# Redesigning an antibody against a Wohlfahrtiimonas DUF2750 protein

The target is a DUF2750 domain-containing protein from Wohlfahrtiimonas. Its site spans helices, strands and loops, mixing acidic side chains with hydrophobic patches.

Target sequence: MDQLQILQPFSDWVSDVLVDIPDETVAYVFNIYEENDAYLVDITGTSTFDASCEDWTDDINWDSGNEMFIIPKENFEGDWEEIHDAIAEALEALMDAEGELADALCDSDAVAVGFIDGELEIIWQEE

Starting antibody Fv: VH: QVKLVQSGAEVKKPGASVKVSCKASGYISDFDFMAWVRQAPGQGLEWIGEISLRNGDTNYAQKFQGRATMTADTSTSTVYMELSSLRSEDTAVYYCARDWGAGRPMDVWGQGTTVTVSS VL: DIQMTQSPSSLSASVGDRVTITCQASQDVRTYLNWYQQKPGKAPKLLIYYTSFLQSGVPSRFSGSGSGTDYTFTISSLQPEDIATYYCQQGRSSPVTFGGGTKVEIK

The two are predicted to dock like this:
């Protein structure tokens, strides 16, 4: 599975879990977890955003729950950098598309991606 | 490689309960789900429900709500499914399977446990 | 519940033949359509996940396609070891549901 192959299942997953968003949610973080056999993704929504720091990622008022997007390592060629890039590119493609999902994400102050214990990449920001 | 090993065959009378175990050998992530699927003789596959290994949340098919109970013991890497108020139509092979969450692909299956319910 | 209607219920074909099995969902299941092989006395084995992706270790003669409610599983060149029952399964909505199965035999 490569970057192009994950776009559709990733988009379907986001569409299914990005529901019941509180009005106060202003930003989203796509969190990547590394497990022994797989990479996993969940989403958190935050009530604040501040481009000058990462403290806003702790102001969680919504999350995608237990239903994670899972990429088994045996089915993916690459390491953590390739998985990060693949998720970021899929998310960028998703946000560039037309439709309700893209509109919902672009209606925020920011969308970010990163490993839970690594650097955060802001892939989209209003203004 | 992860393997799922289930408990042995059971013979039960109508009205009894059965508890089937499913033990993982190898690594099982906290983020995995364990599903239970049964197959009556000569029939297809029927999903019973699943349990989250992260927090123990369960999700049962409506048909089994109130009769099926799934639990997990993370210290022994073992999941249990108990089915109560057994009837003859509950005679089946019961499988545990690991699924990935999104889309529910079941990539590792136990060997199956035959449960026979007879008067 | 999403009903999965699988066709045919059985088929018989020669070694080397192309085999096609279809699965129709009562509602849109998006990419969440998986295919399994089951041999007598054995547990099911995942072959195809997310409609079209081969599980690791599965021969390339197996493929899947489809979208929405209509899905197709293909064996490009039937081999003797492919004698089995094949199942589709949707994973979009609870309860998870399977097709009725297709028994594949060699003529």

All structures and outcomes here are computed rather than measured, with each effect judged by comparing how predicted interfaces score. Numbering runs sequentially along each chain and follows no antibody scheme. Each design is built on, and compared with, the best design so far.

## What do heavy-chain A102K and light-chain R30K and S52N do?

Predicted binding is much weaker. In heavy-chain CDR-H3, K102 keeps alanine's contact with target W13 and adds salt bridges to D16 and E67, but CDR-H1 loses contacts with target Y33, E35 and N66. Light-chain K30 drops a hydrogen bond to target D12, and position 52 stays off the interface. Fitting the longer K102 may disturb packing elsewhere.

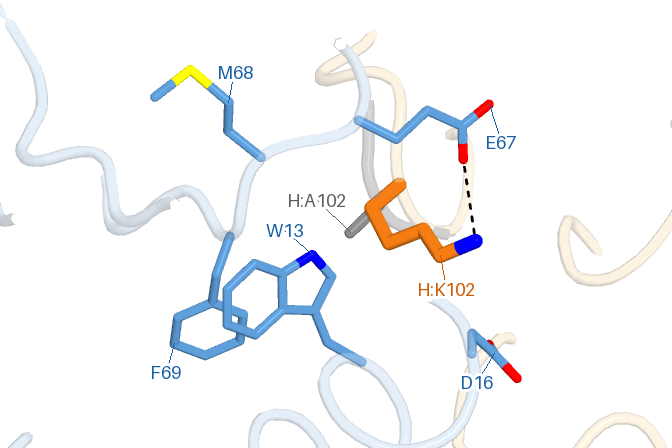
Heavy-chain A102K near target W13, D16 and E67, with the old side chain gray, the new one orange and the target blue. Each close-up shows one of several predicted models, with close polar atoms joined by dashes; the text follows the consensus of the predictions, so the two can differ.

## How do heavy-chain F31Y and S52Y fare with light-chain R30K?

Computed binding goes up, and all three changes carry forward. Heavy-chain Y31 preserves the packing against target Y33, E35, L40 and M68, while Y52 in CDR-H2 rests against target N66, which serine only grazes. Light-chain K30 retains the salt bridge to target D16. The extra reach at position 52 may help, though no change is isolated.

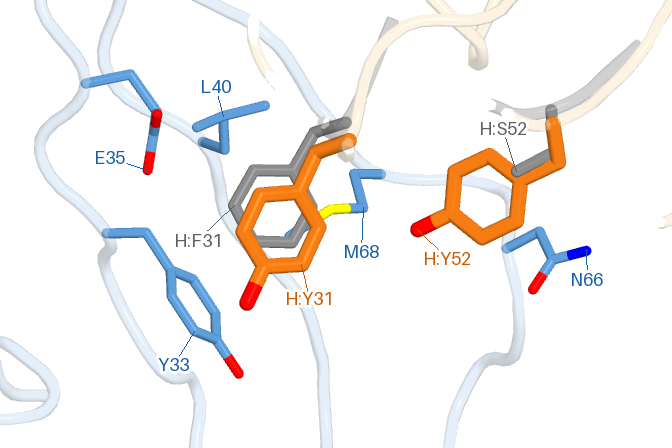
Heavy-chain F31Y and S52Y beside target Y33, E35, L40, N66 and M68.

## What happens with heavy-chain W100L and A102K?

The pair is predicted to be very damaging. In the best design so far, heavy-chain W100 lies against target I70 and P72, and A102 hydrogen-bonds with target M68, backbone to backbone. The variant cannot be placed reliably, so contacts cannot explain the loss.

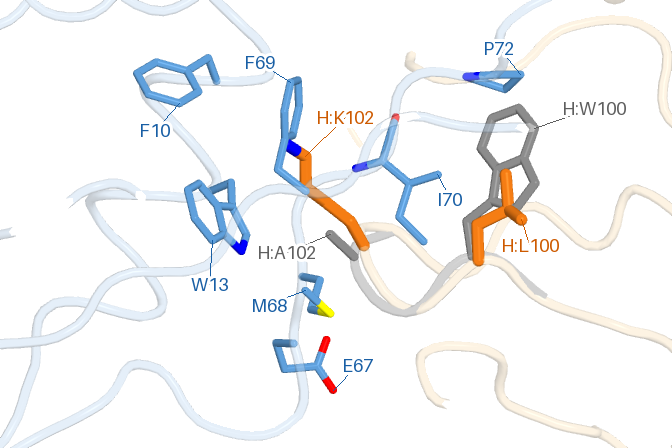
Heavy-chain W100L and A102K laid onto the earlier pose, near target W13, M68, I70 and P72.

## What if light-chain F53W joins heavy-chain W100L and A102K?

This design is inferior by the score. Heavy-chain L100 keeps target I70 but loses P72, and K102 pairs with target D16. In CDR-L2, light-chain W53 covers target M1, I6 and P9, where phenylalanine meets M1 and Q5. The loss is smaller than with the heavy-chain pair alone, suggesting that tryptophan helps.

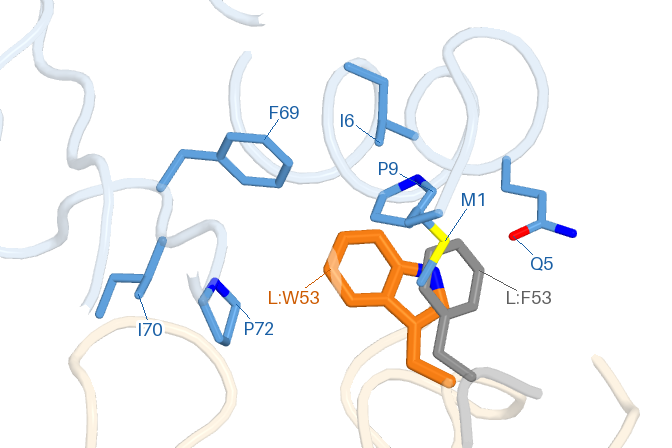
Light-chain F53W beside target M1, Q5, I6 and P9.

## Where do heavy-chain Y52E and light-chain Y49E and Y50A lead?

Computed binding goes down sharply. Heavy-chain E52 still reaches target N66, now with a hydrogen bond. Light-chain framework position 49, however, gives up its hold on target M1 and N75, and A50 only brushes target P9. Lost aromatic packing and extra negative charge against an acidic target are both plausible causes.

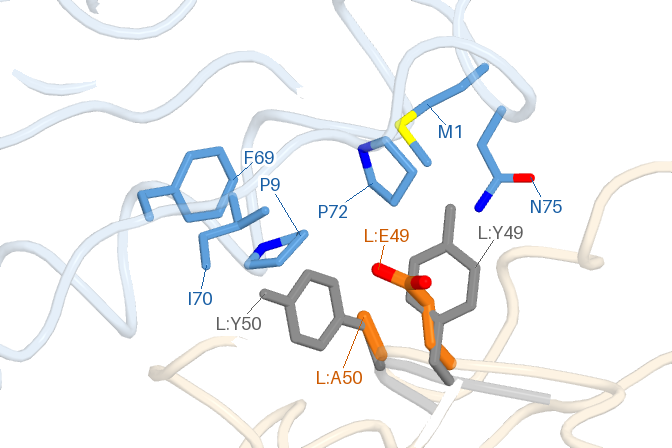
Light-chain Y49E and Y50A near target M1, P9 and N75.

## What comes of heavy-chain Y27R, S29L and Y31T?

The result is far inferior by the score. Within CDR-H1, R27 still touches target N36, but L29 lacks serine's hydrogen bond to target E35. T31 keeps target M68 while losing Y33, E35 and L40, probably because threonine is too small to span that patch.

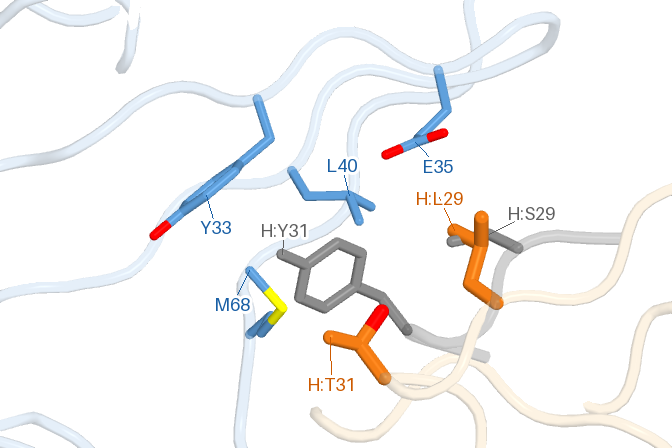
Heavy-chain S29L and Y31T with target Y33, E35, L40 and M68.

## How about heavy-chain Y52F, R98K and R104L?

Predicted binding is far weaker, and the antibody adopts a different pose. F52 loses target N66, K98 trades a salt bridge with target D37 for one with E35, and L104 exchanges its bridge to target E67 for packing on M68. The CDR-H3 arginines may help set the antibody's orientation.

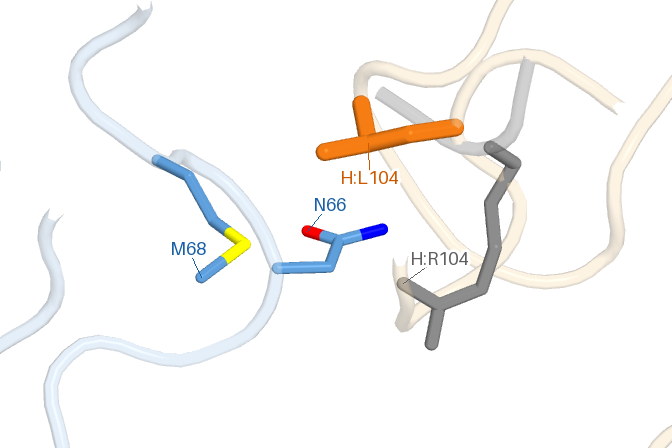
Heavy-chain R104L near target N66 and M68, with the old binder laid onto the new pose.

## What is the effect of heavy-chain Y27F, S29D and D57F?

These changes are predicted to be severely damaging, and no dependable pose emerges. Beforehand, heavy-chain Y27 touches target N36, while S29 and D57 hydrogen-bond to target E35 and N66, respectively. Aspartate beside E35 could be repelled, but that remains a guess.

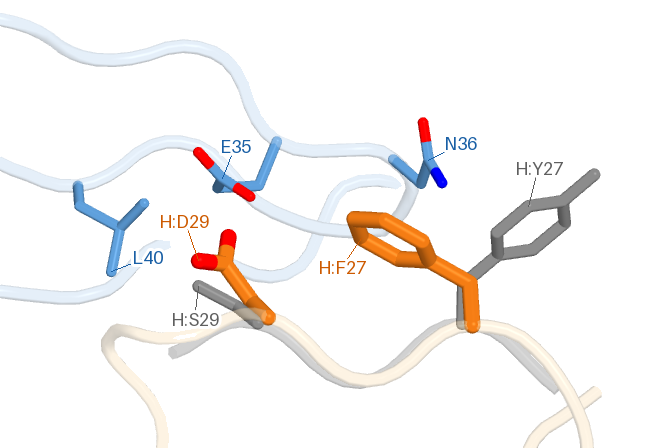
Heavy-chain Y27F and S29D laid onto the earlier pose, near target E35, N36 and L40.

## How do heavy-chain D99A and W100L combine with light-chain F53W?

The combination is superior by the score and becomes the best design so far. Light-chain W53 adds packing on target I6 and P9 and a hydrogen bond to the Q5 backbone. Heavy-chain L100 only skims target I70 and P72, and position 99 has no stable contact before or after. The larger ring appears to suit this helix, and removing an acid may also help.

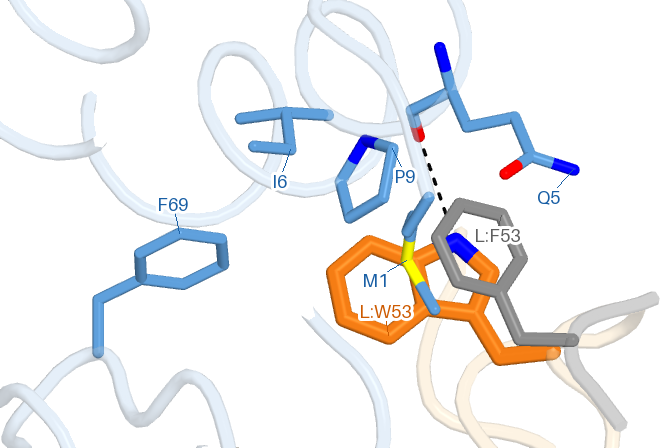
Light-chain F53W against target M1, Q5, I6 and P9.

## What follows from heavy-chain R98Y and light-chain R92V?

Computed binding falls steeply, and the pose is uncertain. The changes remove arginines that form salt bridges from CDR-H3 to target D37 and from CDR-L3 to target D16. Neither replacement is charged, which plausibly accounts for the drop.

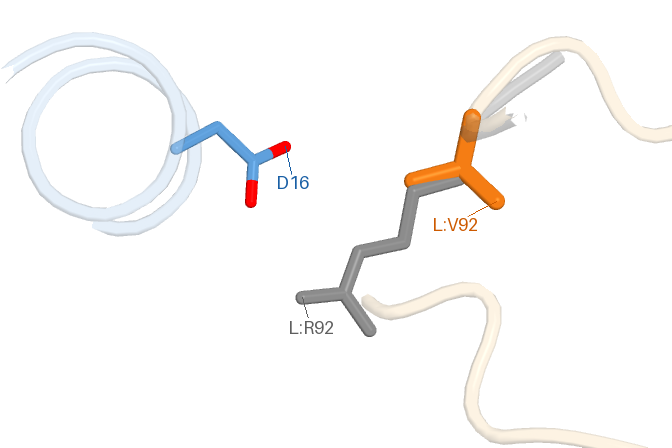
Light-chain R92V beside target D16.

## What do heavy-chain S29W and Y31W do alongside light-chain Y50R?

By the score, this design is much inferior. The original residues fit against target E35 (heavy-chain S29), Y33, L40 and M68 (heavy-chain Y31), and P9 (light-chain Y50). Two tryptophans might crowd CDR-H1, but there is no trustworthy pose to check.

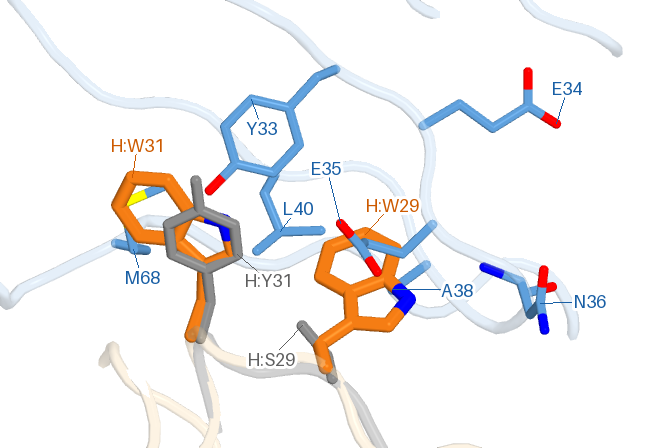
Heavy-chain S29W and Y31W laid onto the earlier pose, near target Y33, E35, L40 and M68.

## How do heavy-chain Y52N and light-chain W53D turn out?

Predicted binding weakens greatly. Light-chain D53 abandons tryptophan's contacts with target M1, Q5, I6 and P9, and heavy-chain N52 hardly reaches target N66. Short polar side chains seem unable to cover the surfaces these rings occupy.

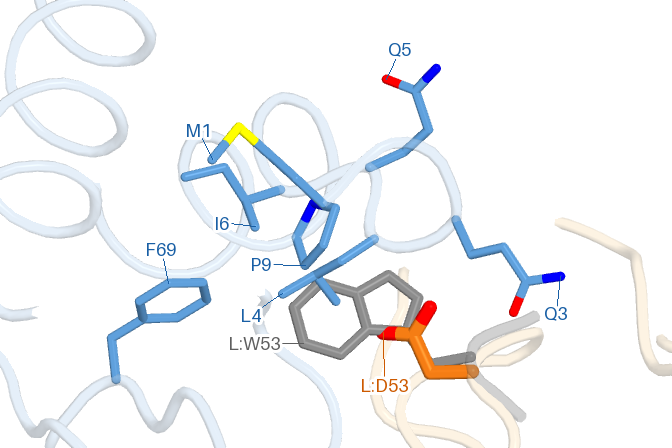
Light-chain W53D near target M1, L4, Q5, I6 and P9.

## What about heavy-chain Y27F and S29L with light-chain Y32N?

Together they are predicted to be highly damaging. Both heavy-chain positions lose target E35, and F27, which lacks tyrosine's hydrogen-bonding hydroxyl, also leaves target N36. Light-chain position 32 makes only marginal contact either way, but neighboring T31 loses its hold on target D12, so either chain could contribute.

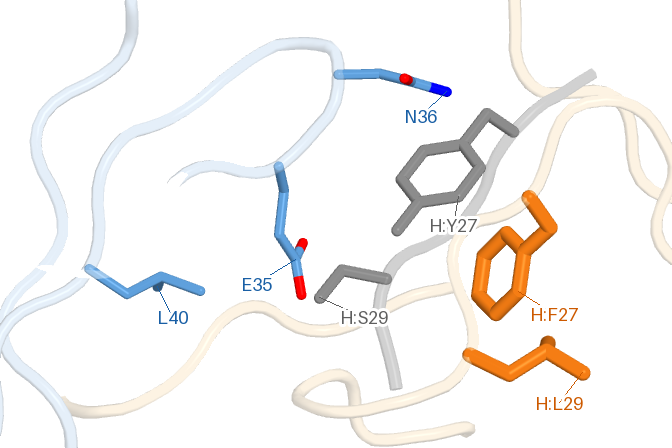
Heavy-chain Y27F and S29L beside target E35, N36 and L40.

## How does heavy-chain Y27H fare with light-chain Y50I and R92H?

Computed binding goes far down. Heavy-chain H27 keeps target N36 but loses the hydrogen bond to E35. Light-chain I50 scarcely meets target P9, and H92 replaces the salt bridge to target D16 with a hydrogen bond. These partial losses probably add up.

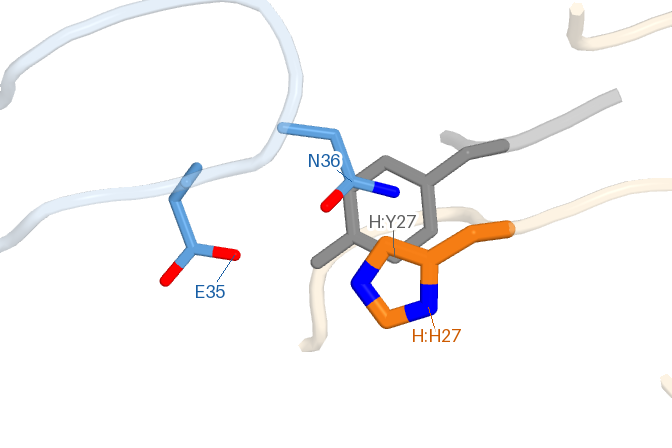
Heavy-chain Y27H with target E35 and N36.

## What results from heavy-chain D32F and P105I?

The pair is predicted to be advantageous and is kept. In CDR-H1, an aspartate that merely grazes target I70 becomes a phenylalanine resting on target L40. Position 105 in CDR-H3 has no lasting contact in either form. Replacing an acid beside a hydrophobic patch is a likely benefit, although I105 could act through loop shape.

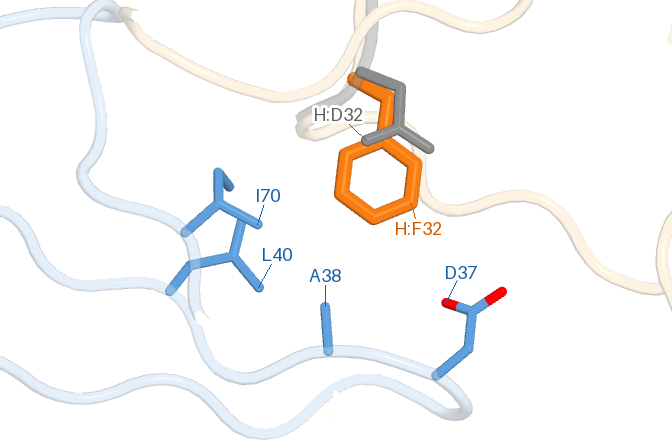
Heavy-chain D32F near target D37, A38, L40 and I70.

## Where do heavy-chain F32P and R98I take the design?

Predicted binding is weaker. P32 loses the packing on target L40, and I98 loses the salt bridge to target D37. Heavy-chain Y27 and S29 also drop contacts with target E35, perhaps because proline reshapes their loop.

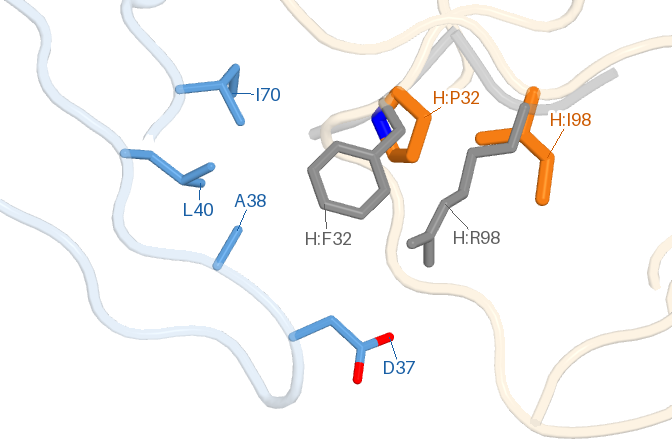
Heavy-chain F32P and R98I beside target D37, A38, L40 and I70.

## Which design comes out ahead?

The overall best carries heavy-chain F31Y, D32F, S52Y, D99A, W100L and P105I, plus light-chain R30K and F53W. It is far superior to the start by the score, and its interface is confidently predicted.

Final sequences: VH: QVKLVQSGAEVKKPGASVKVSCKASGYISDYFFMAWVRQAPGQGLEWIGEIYLRNGDTNYAQKFQGRATMTADTSTSTVYMELSSLRSEDTAVYYCARALGAGRIMDVWGQGTTVTVSS VL: DIQMTQSPSSLSASVGDRVTITCQASQDVKTYLNWYQQKPGKAPKLLIYYTSWLQSGVPSRFSGSGSGTDYTFTISSLQPEDIATYYCQQGRSSPVTFGGGTKVEIK

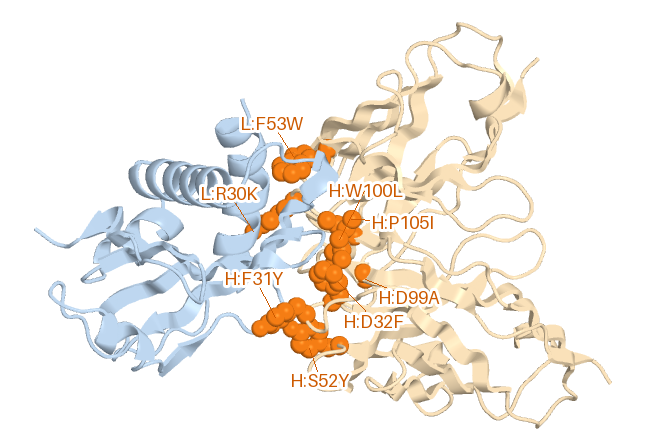
The final complex, with the target pale blue, the binder pale orange and the changed side chains as orange spheres.

## What does this target want from a binder?

The predictions favor aromatic packing in two regions. Heavy-chain Y31 and F32 cover the patch formed by target Y33, L40 and M68, with heavy-chain Y52 on target N66. Light-chain Y50 and W53 meet the helix around target P9, while light-chain Y49 holds target P72 and N75.

They also favor well-placed partners for the target's acids: positive side chains at heavy-chain 98 and 104 for target D37 and E67, and at light-chain 30 and 92 for target D16. Hydroxyl-bearing heavy-chain Y27 and S29 suit target E35, as light-chain T31 suits target D12.

Because the changes come in groups, single-position lessons remain inferences. Still, the predictions argue against lysine at heavy-chain 102, bulk or negative charge at heavy-chain 29, removing the salt-bridging arginines, and replacing the rings above with non-aromatic side chains.